Interviewer: The target is an MmcQ/YjbR family DNA-binding protein from Pantoea: MTKTVTAILPGDVVQVINVDDKDDQANFRGDNGAVLSLPIVPYDVDGQQHHISIYSDDIPDERIKEAIRTGR

The starting nanobody, numbered sequentially like the target, is: QVQLAESGGGLVQAGGSLRLSCAASGRTFSLYFMGWFRQAPGKERDFVAGIYARGRRTYYADSVKGRFTITRDNYKNTLYLQMDSLKPEDTAVYYCKGWYYGLSGTELLVVWGQGTLVTVSS

Designer: All structures and binding effects here are computed predictions, not measurements.

Interviewer: Is Y32L/Y59R an upgrade over the starting nanobody?

Designer: No, a large predicted downgrade. In CDR1, Leu32 still touches target Pro39 but lacks tyrosine's hydrogen bond to the target's Ser37 backbone. In CDR2, Arg59 leaves target Val41 for Pro42 and Tyr43. Either loss could matter.

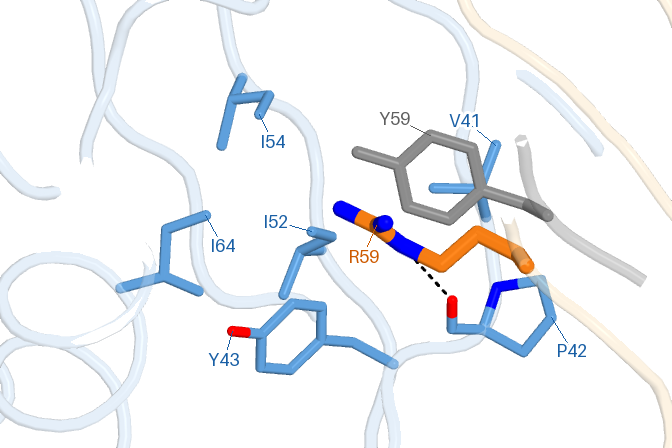
Y59R near target Val41, Pro42 and Tyr43, with the old side chain gray, the new orange and target residues blue. Here and below, any dashes link polar atoms that lie close in one sampled model; a bond that most other predictions lack is treated as absent in the text.

Interviewer: Is binding preserved, improved or reduced following R54W/Y59D?

Designer: Sharply reduced, in the prediction, with no reliable pose. The pair removes CDR2 Arg54's salt bridge to target Asp58 and puts a charge where Tyr59 meets the target's nonpolar Val41, probably a poor match.

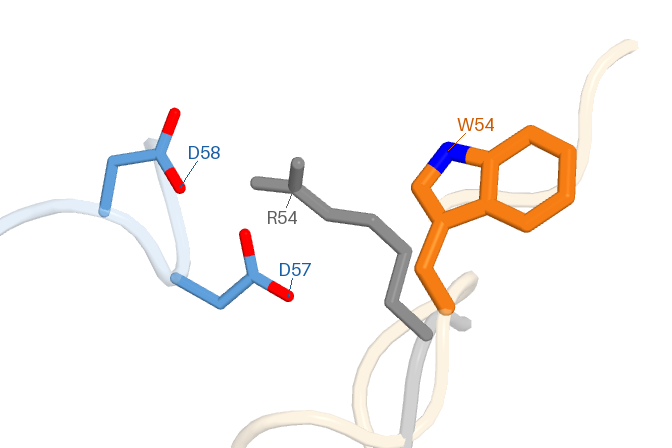
R54W beside target Asp57 and Asp58.

Interviewer: Give me a call on Y52K/W99F/E107D: keep, cut or indifferent?

Designer: Cut; predicted binding falls steeply, and the placement is uncertain. CDR2's Tyr52 normally covers target Ile54, Ser56 and Asp57, while CDR3's Trp99 spans target Gln25 and Ser37 through Pro39, and Glu107 touches target Ala34. Losing aromatic surface twice may be too much.

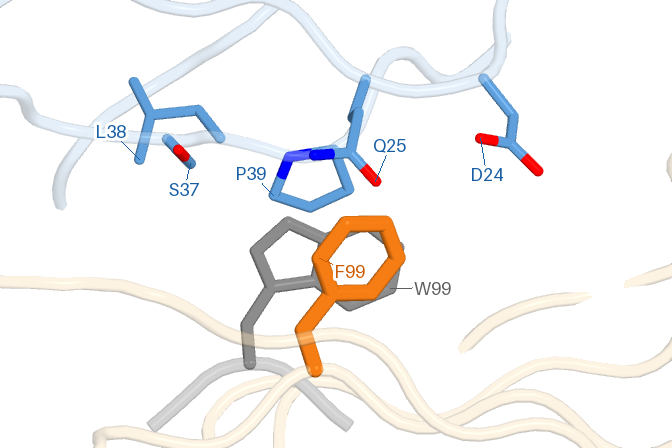
W99F near target Gln25, Ser37, Leu38 and Pro39.

Interviewer: Is R57L/Y59R an upgrade?

Designer: No, a major predicted downgrade. Leu57 finds hydrophobic contacts but gives up CDR2 Arg57's salt bridge to target Asp61 and hydrogen bond to the target's Ile59 backbone. Arg59 pairs with target Asp24 but approaches the like-charged target Lys3. The pose shifts, breaking framework contacts.

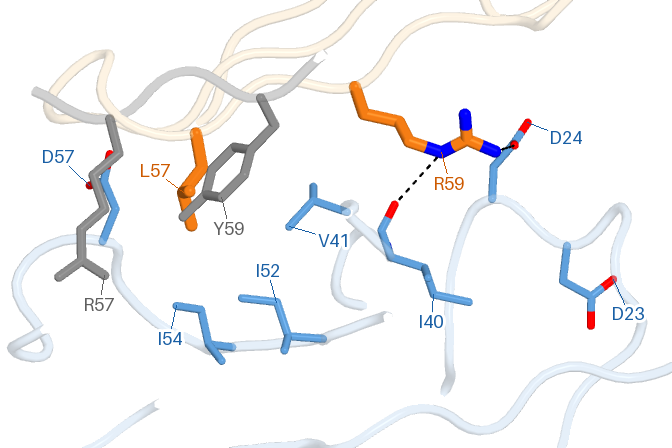
R57L/Y59R among target Asp24, Ile40, Val41, Ile54 and Asp57.

Interviewer: Does R54Y/E107V improve on the working design?

Designer: No, it's predicted to bind less well. Tyr54 finds no stable replacement for the bridge to target Asp58, and Val107 leaves target Ala34, only grazing Val35. The binder's Leu108 also loses a backbone hydrogen bond to target Val35, suggesting a looser CDR3.

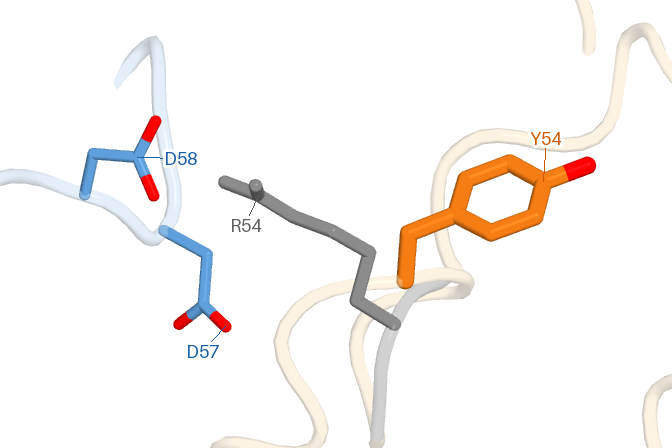
R54Y beside target Asp57 and Asp58.

Interviewer: What happens to binding with Y52H/R57V?

Designer: Predicted binding drops heavily, without a convincing pose. Histidine offers less surface than tyrosine to target Ile54, and valine cannot reproduce arginine's bonds to target Ile59 and Asp61. Both changes plausibly undermine CDR2's hold.

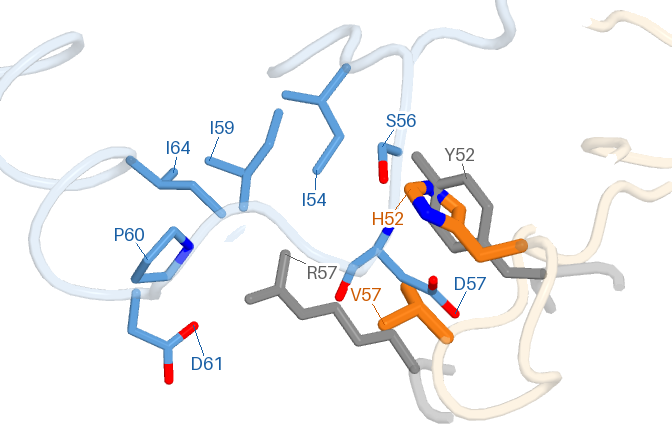
Y52H/R57V near target Ile54, Asp57, Ile59 and Asp61.

Interviewer: Keep or cut R57E/K97N?

Designer: Cut; modeled binding is far worse, with no dependable pose. CDR3's Lys97 normally bridges to target Asp24 and hydrogen-bonds to Gln25. Asparagine removes that charge, while Glu57 brings a negative one toward target Asp57 and Asp61, likely causing repulsion.

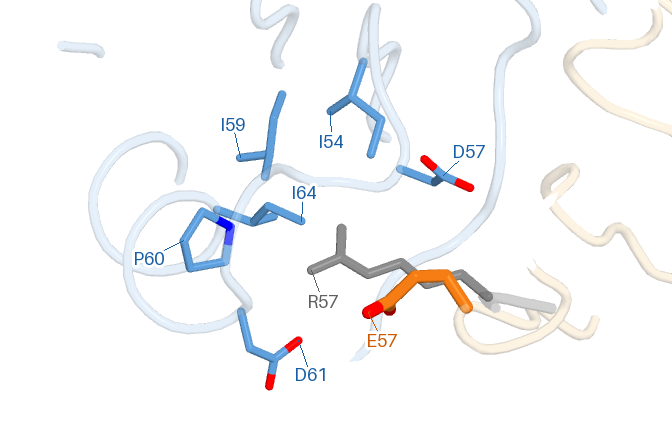
R57E near target Asp57, Ile59 and Asp61.

Interviewer: Is R57N/Y59L an upgrade?

Designer: No, a steep predicted downgrade. Leu59 retains contact with target Val41, but Asn57 only rests against target Asp57, perhaps too short to bond with Ile59 or Asp61. The binder's Arg56 also loses its bridge to target Asp58.

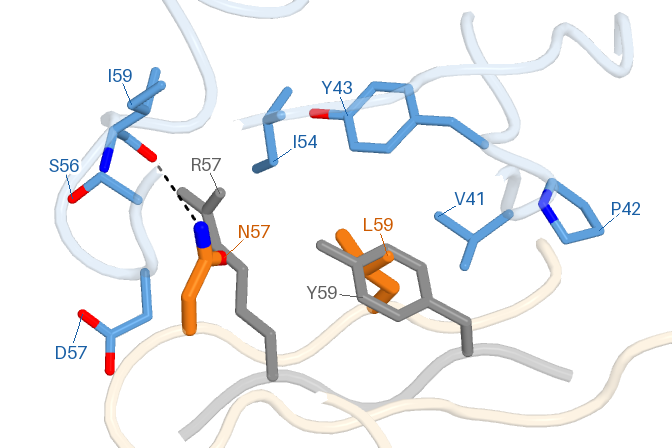
R57N/Y59L near target Val41, Asp57 and Ile59.

Interviewer: Is Y52W/R54S/R57K an upgrade over the working design?

Designer: Yes, a predicted upgrade, and it becomes the working design. Trp52's larger ring adds target Tyr55 to its packing partners, Ser54 hydrogen-bonds to target Asp57, and Lys57 bonds to the target backbone at Asp57 and Ile59. Framework Trp112 gains contact with target Asp24. Salt bridges to target Asp58 and Asp61 disappear, so fit may matter more here than charge pairing, though no mutation can take sole credit.

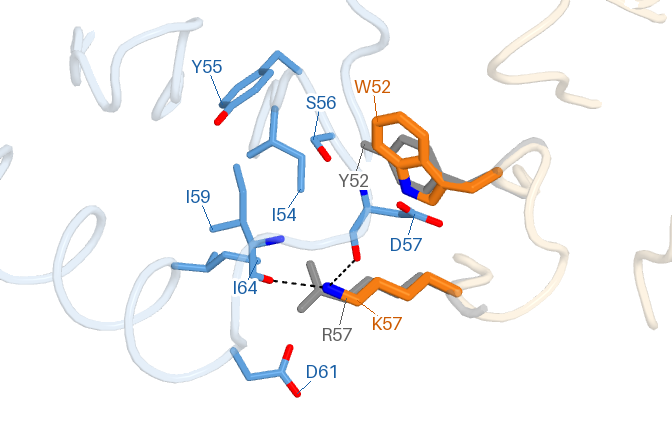
R57K and Y52W near target Ile54, Tyr55, Asp57 and Ile59.

Interviewer: Is binding preserved, improved or reduced after S54N/L108V?

Designer: Reduced, the prediction says. Asn54 keeps the hydrogen bond to target Asp57. Val108, however, loses leucine's packing on target Leu36 and its backbone pairing with Val35 and Ser37. The shorter side chain may seat CDR3 poorly along that strand.

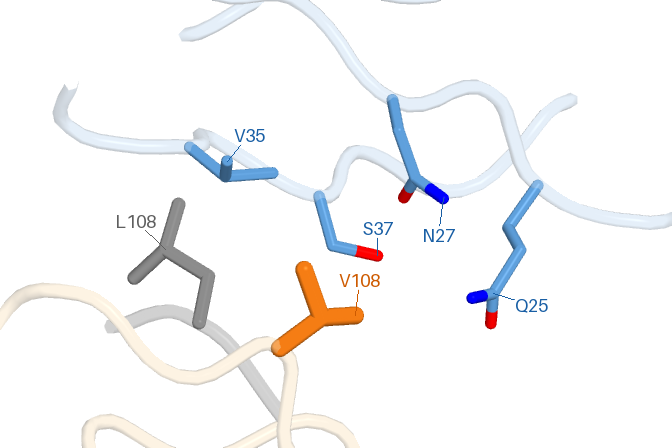
L108V near target Val35 and Ser37, with the old binder laid onto the new pose.

Interviewer: Your call on F33P/Y59H/K97E?

Designer: Cut; expected binding is much weaker, and no trustworthy pose emerges. Proline removes the CDR1 ring lying on target Pro39 and Val41, histidine alters another Val41 contact, and Glu97 would face target Asp24 with like charge. Any could contribute.

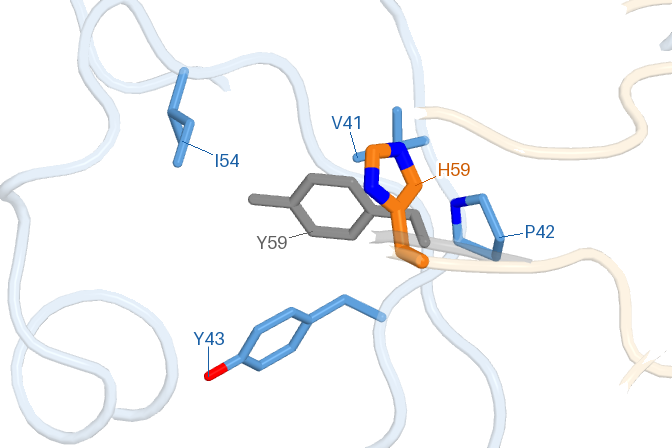
Y59H near target Val41, Pro42 and Tyr43, with the variant laid onto the earlier design's pose.

Interviewer: Is Y59M/T106G an upgrade?

Designer: No, a predicted downgrade. Met59 still meets target Val41, and in CDR3, Gly106 skims the target around Ala34 much as threonine does. The visible losses lie elsewhere: hydrogen bonds from binder Lys57 to target Ile59 and from framework Asp62 to target Gln49.

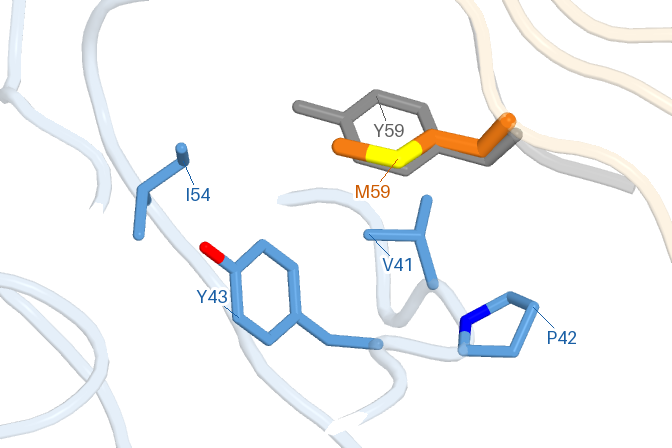
Y59M near target Val41, Pro42 and Tyr43.

Interviewer: Does S54R/T106W beat the working design?

Designer: No, predicted binding declines. Arg54 loses serine's hydrogen bond to target Asp57, and Trp106 gains no firm contact for its bulk. Binder Leu108's backbone pairing with target Val35 and Ser37 breaks, possibly because the large ring disturbs CDR3.

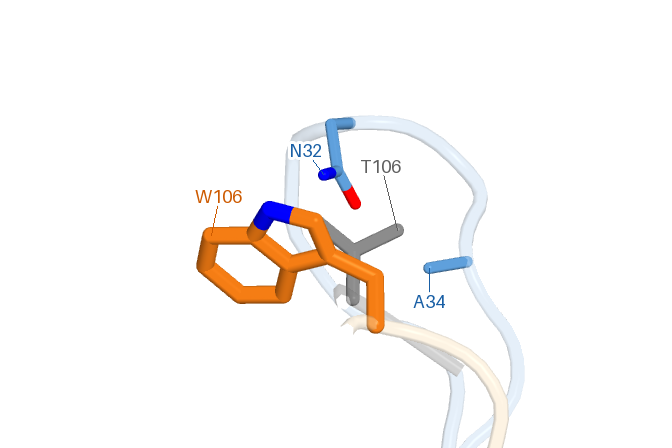
T106W beside target Asn32 and Ala34.

Interviewer: How does binding fare with Y59V/K97N/E107W?

Designer: It's greatly reduced in the model. Val59 moves from target Val41 to Tyr43, and Trp107, like the glutamate it replaces, only brushes target Val35. Asn97 has no lasting partner, so the bonds to target Asp24 and Gln25 vanish, probably a substantial cost.

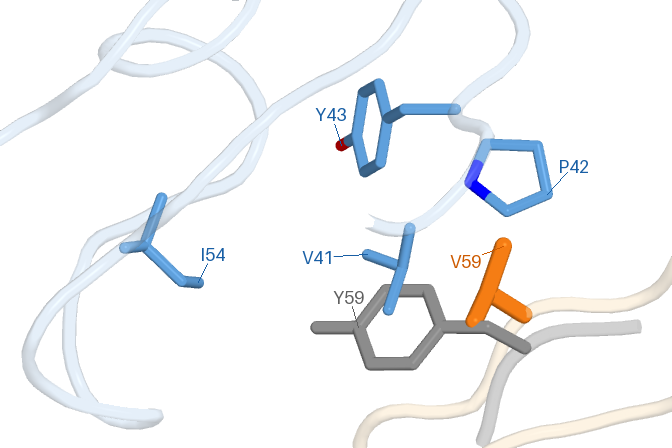
Y59V near target Val41 and Tyr43.

Interviewer: Keep, cut or indifferent on Y59M/T106D?

Designer: Cut; predicted binding worsens markedly. Met59 trades target Val41 for Tyr43, and Asp106 makes no consistent contact. Binder Lys57 gains a bridge to target Asp61, but Trp52 loses target Tyr55 and Ser56, suggesting that CDR2 sits less snugly.

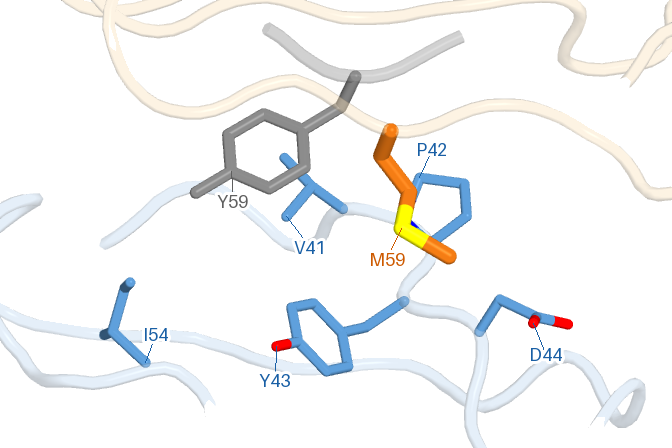
Y59M near target Val41, Tyr43 and Ile54.

Interviewer: Is T106D/V110A an upgrade?

Designer: Yes, a predicted upgrade, and both mutations carry forward. Asp106 hydrogen-bonds to target Asn32, which threonine only grazes. CDR3's Ala110 withdraws from target Gln25, perhaps making room for the bond binder Trp99 now forms there. Binder Glu107 packs against target Ala34, though Leu108 loses one bond to target Ser37. The contrast with the previous round casts suspicion on Y59M, but V110A differs too.

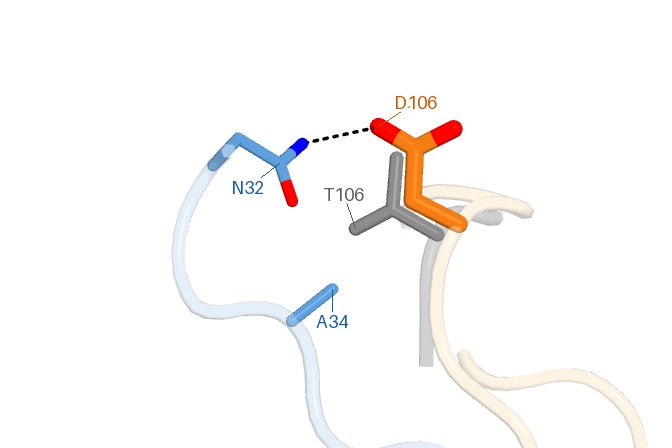
T106D beside target Asn32 and Ala34.

Interviewer: Is Y32L/L108I an upgrade over the working design?

Designer: Yes, predicted binding improves, and this becomes the working design. Ile108 keeps the backbone pairing and the packing on target Leu36 and Leu38, and restores that bond to Ser37. Leu32 gives up tyrosine's bond to target Ser37 and just brushes Tyr55. Since Y32L is tolerated here, Y59R looks the likelier culprit in round one, although the background differs.

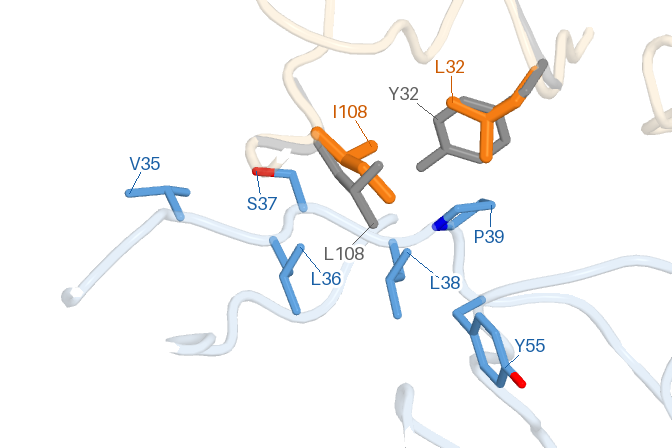
L108I and Y32L near target Val35 through Pro39 and Tyr55.

Interviewer: Is binding preserved, improved or reduced following S54G/W99L/L109Y?

Designer: Strongly reduced, by prediction, with no credible pose. Glycine removes the hydroxyl that bonds to target Asp57, and Tyr109 enlarges a residue that only skims target Ser37. Leu99 cannot match tryptophan's broad packing or its bond to target Gln25, which is my main suspect.

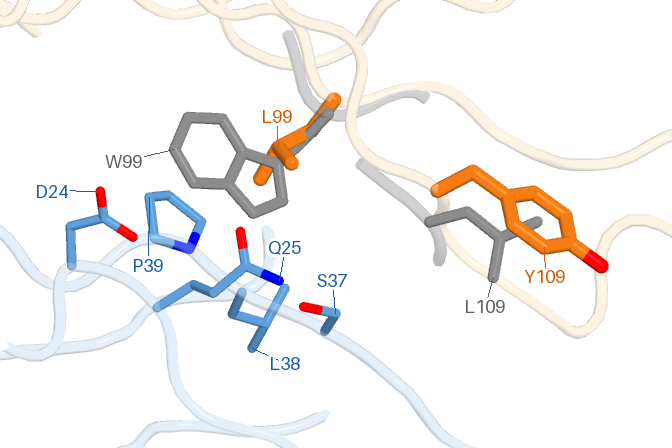
W99L and L109Y near target Gln25, Ser37, Leu38 and Pro39.

Interviewer: Which design is best overall?

Designer: The one from round seventeen, predicted to bind far better than the start, with a confidently modeled interface. It carries Y32L/Y52W/R54S/R57K/T106D/L108I/V110A: QVQLAESGGGLVQAGGSLRLSCAASGRTFSLLFMGWFRQAPGKERDFVAGIWASGRKTYYADSVKGRFTITRDNYKNTLYLQMDSLKPEDTAVYYCKGWYYGLSGDEILAVWGQGTLVTVSS

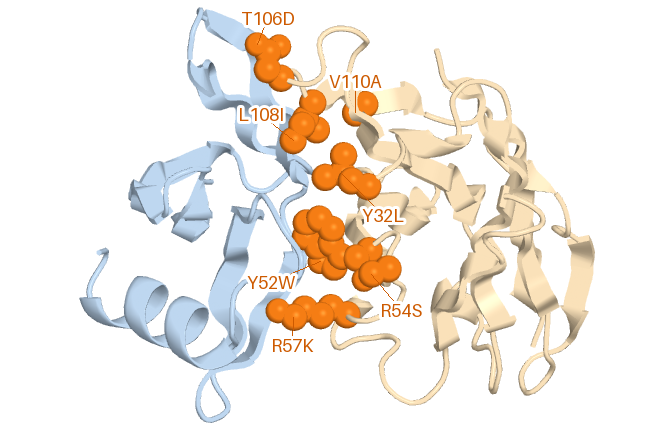
The final complex, with the target pale blue, the binder pale orange and side chains that differ from the start as orange spheres.

Interviewer: What does this target want from a binder?

Designer: The predictions favor aromatic coverage of the target's exposed strands: binder Trp99 over Ser37 through Pro39, and Phe33, Phe47 and Tyr59 around Val41. They also favor a hydrophobic residue of isoleucine's size at binder position 108, with its backbone paired to target Val35 and Ser37.

Along the target's stretch from Ile54 to Ile59, the preferred binder combination is a broad ring at 52, a small hydrogen-bonding residue at 54 and a long, positive side chain at 57. Binder Lys97 complements target Asp24, and Asp106 can engage target Asn32.

The predictions argue against removing the positive charge at binder positions 57 or 97, shrinking 99 or 108, and replacing Tyr59. Every such variant fares worse, though always alongside other mutations, so the case against each one is an inference.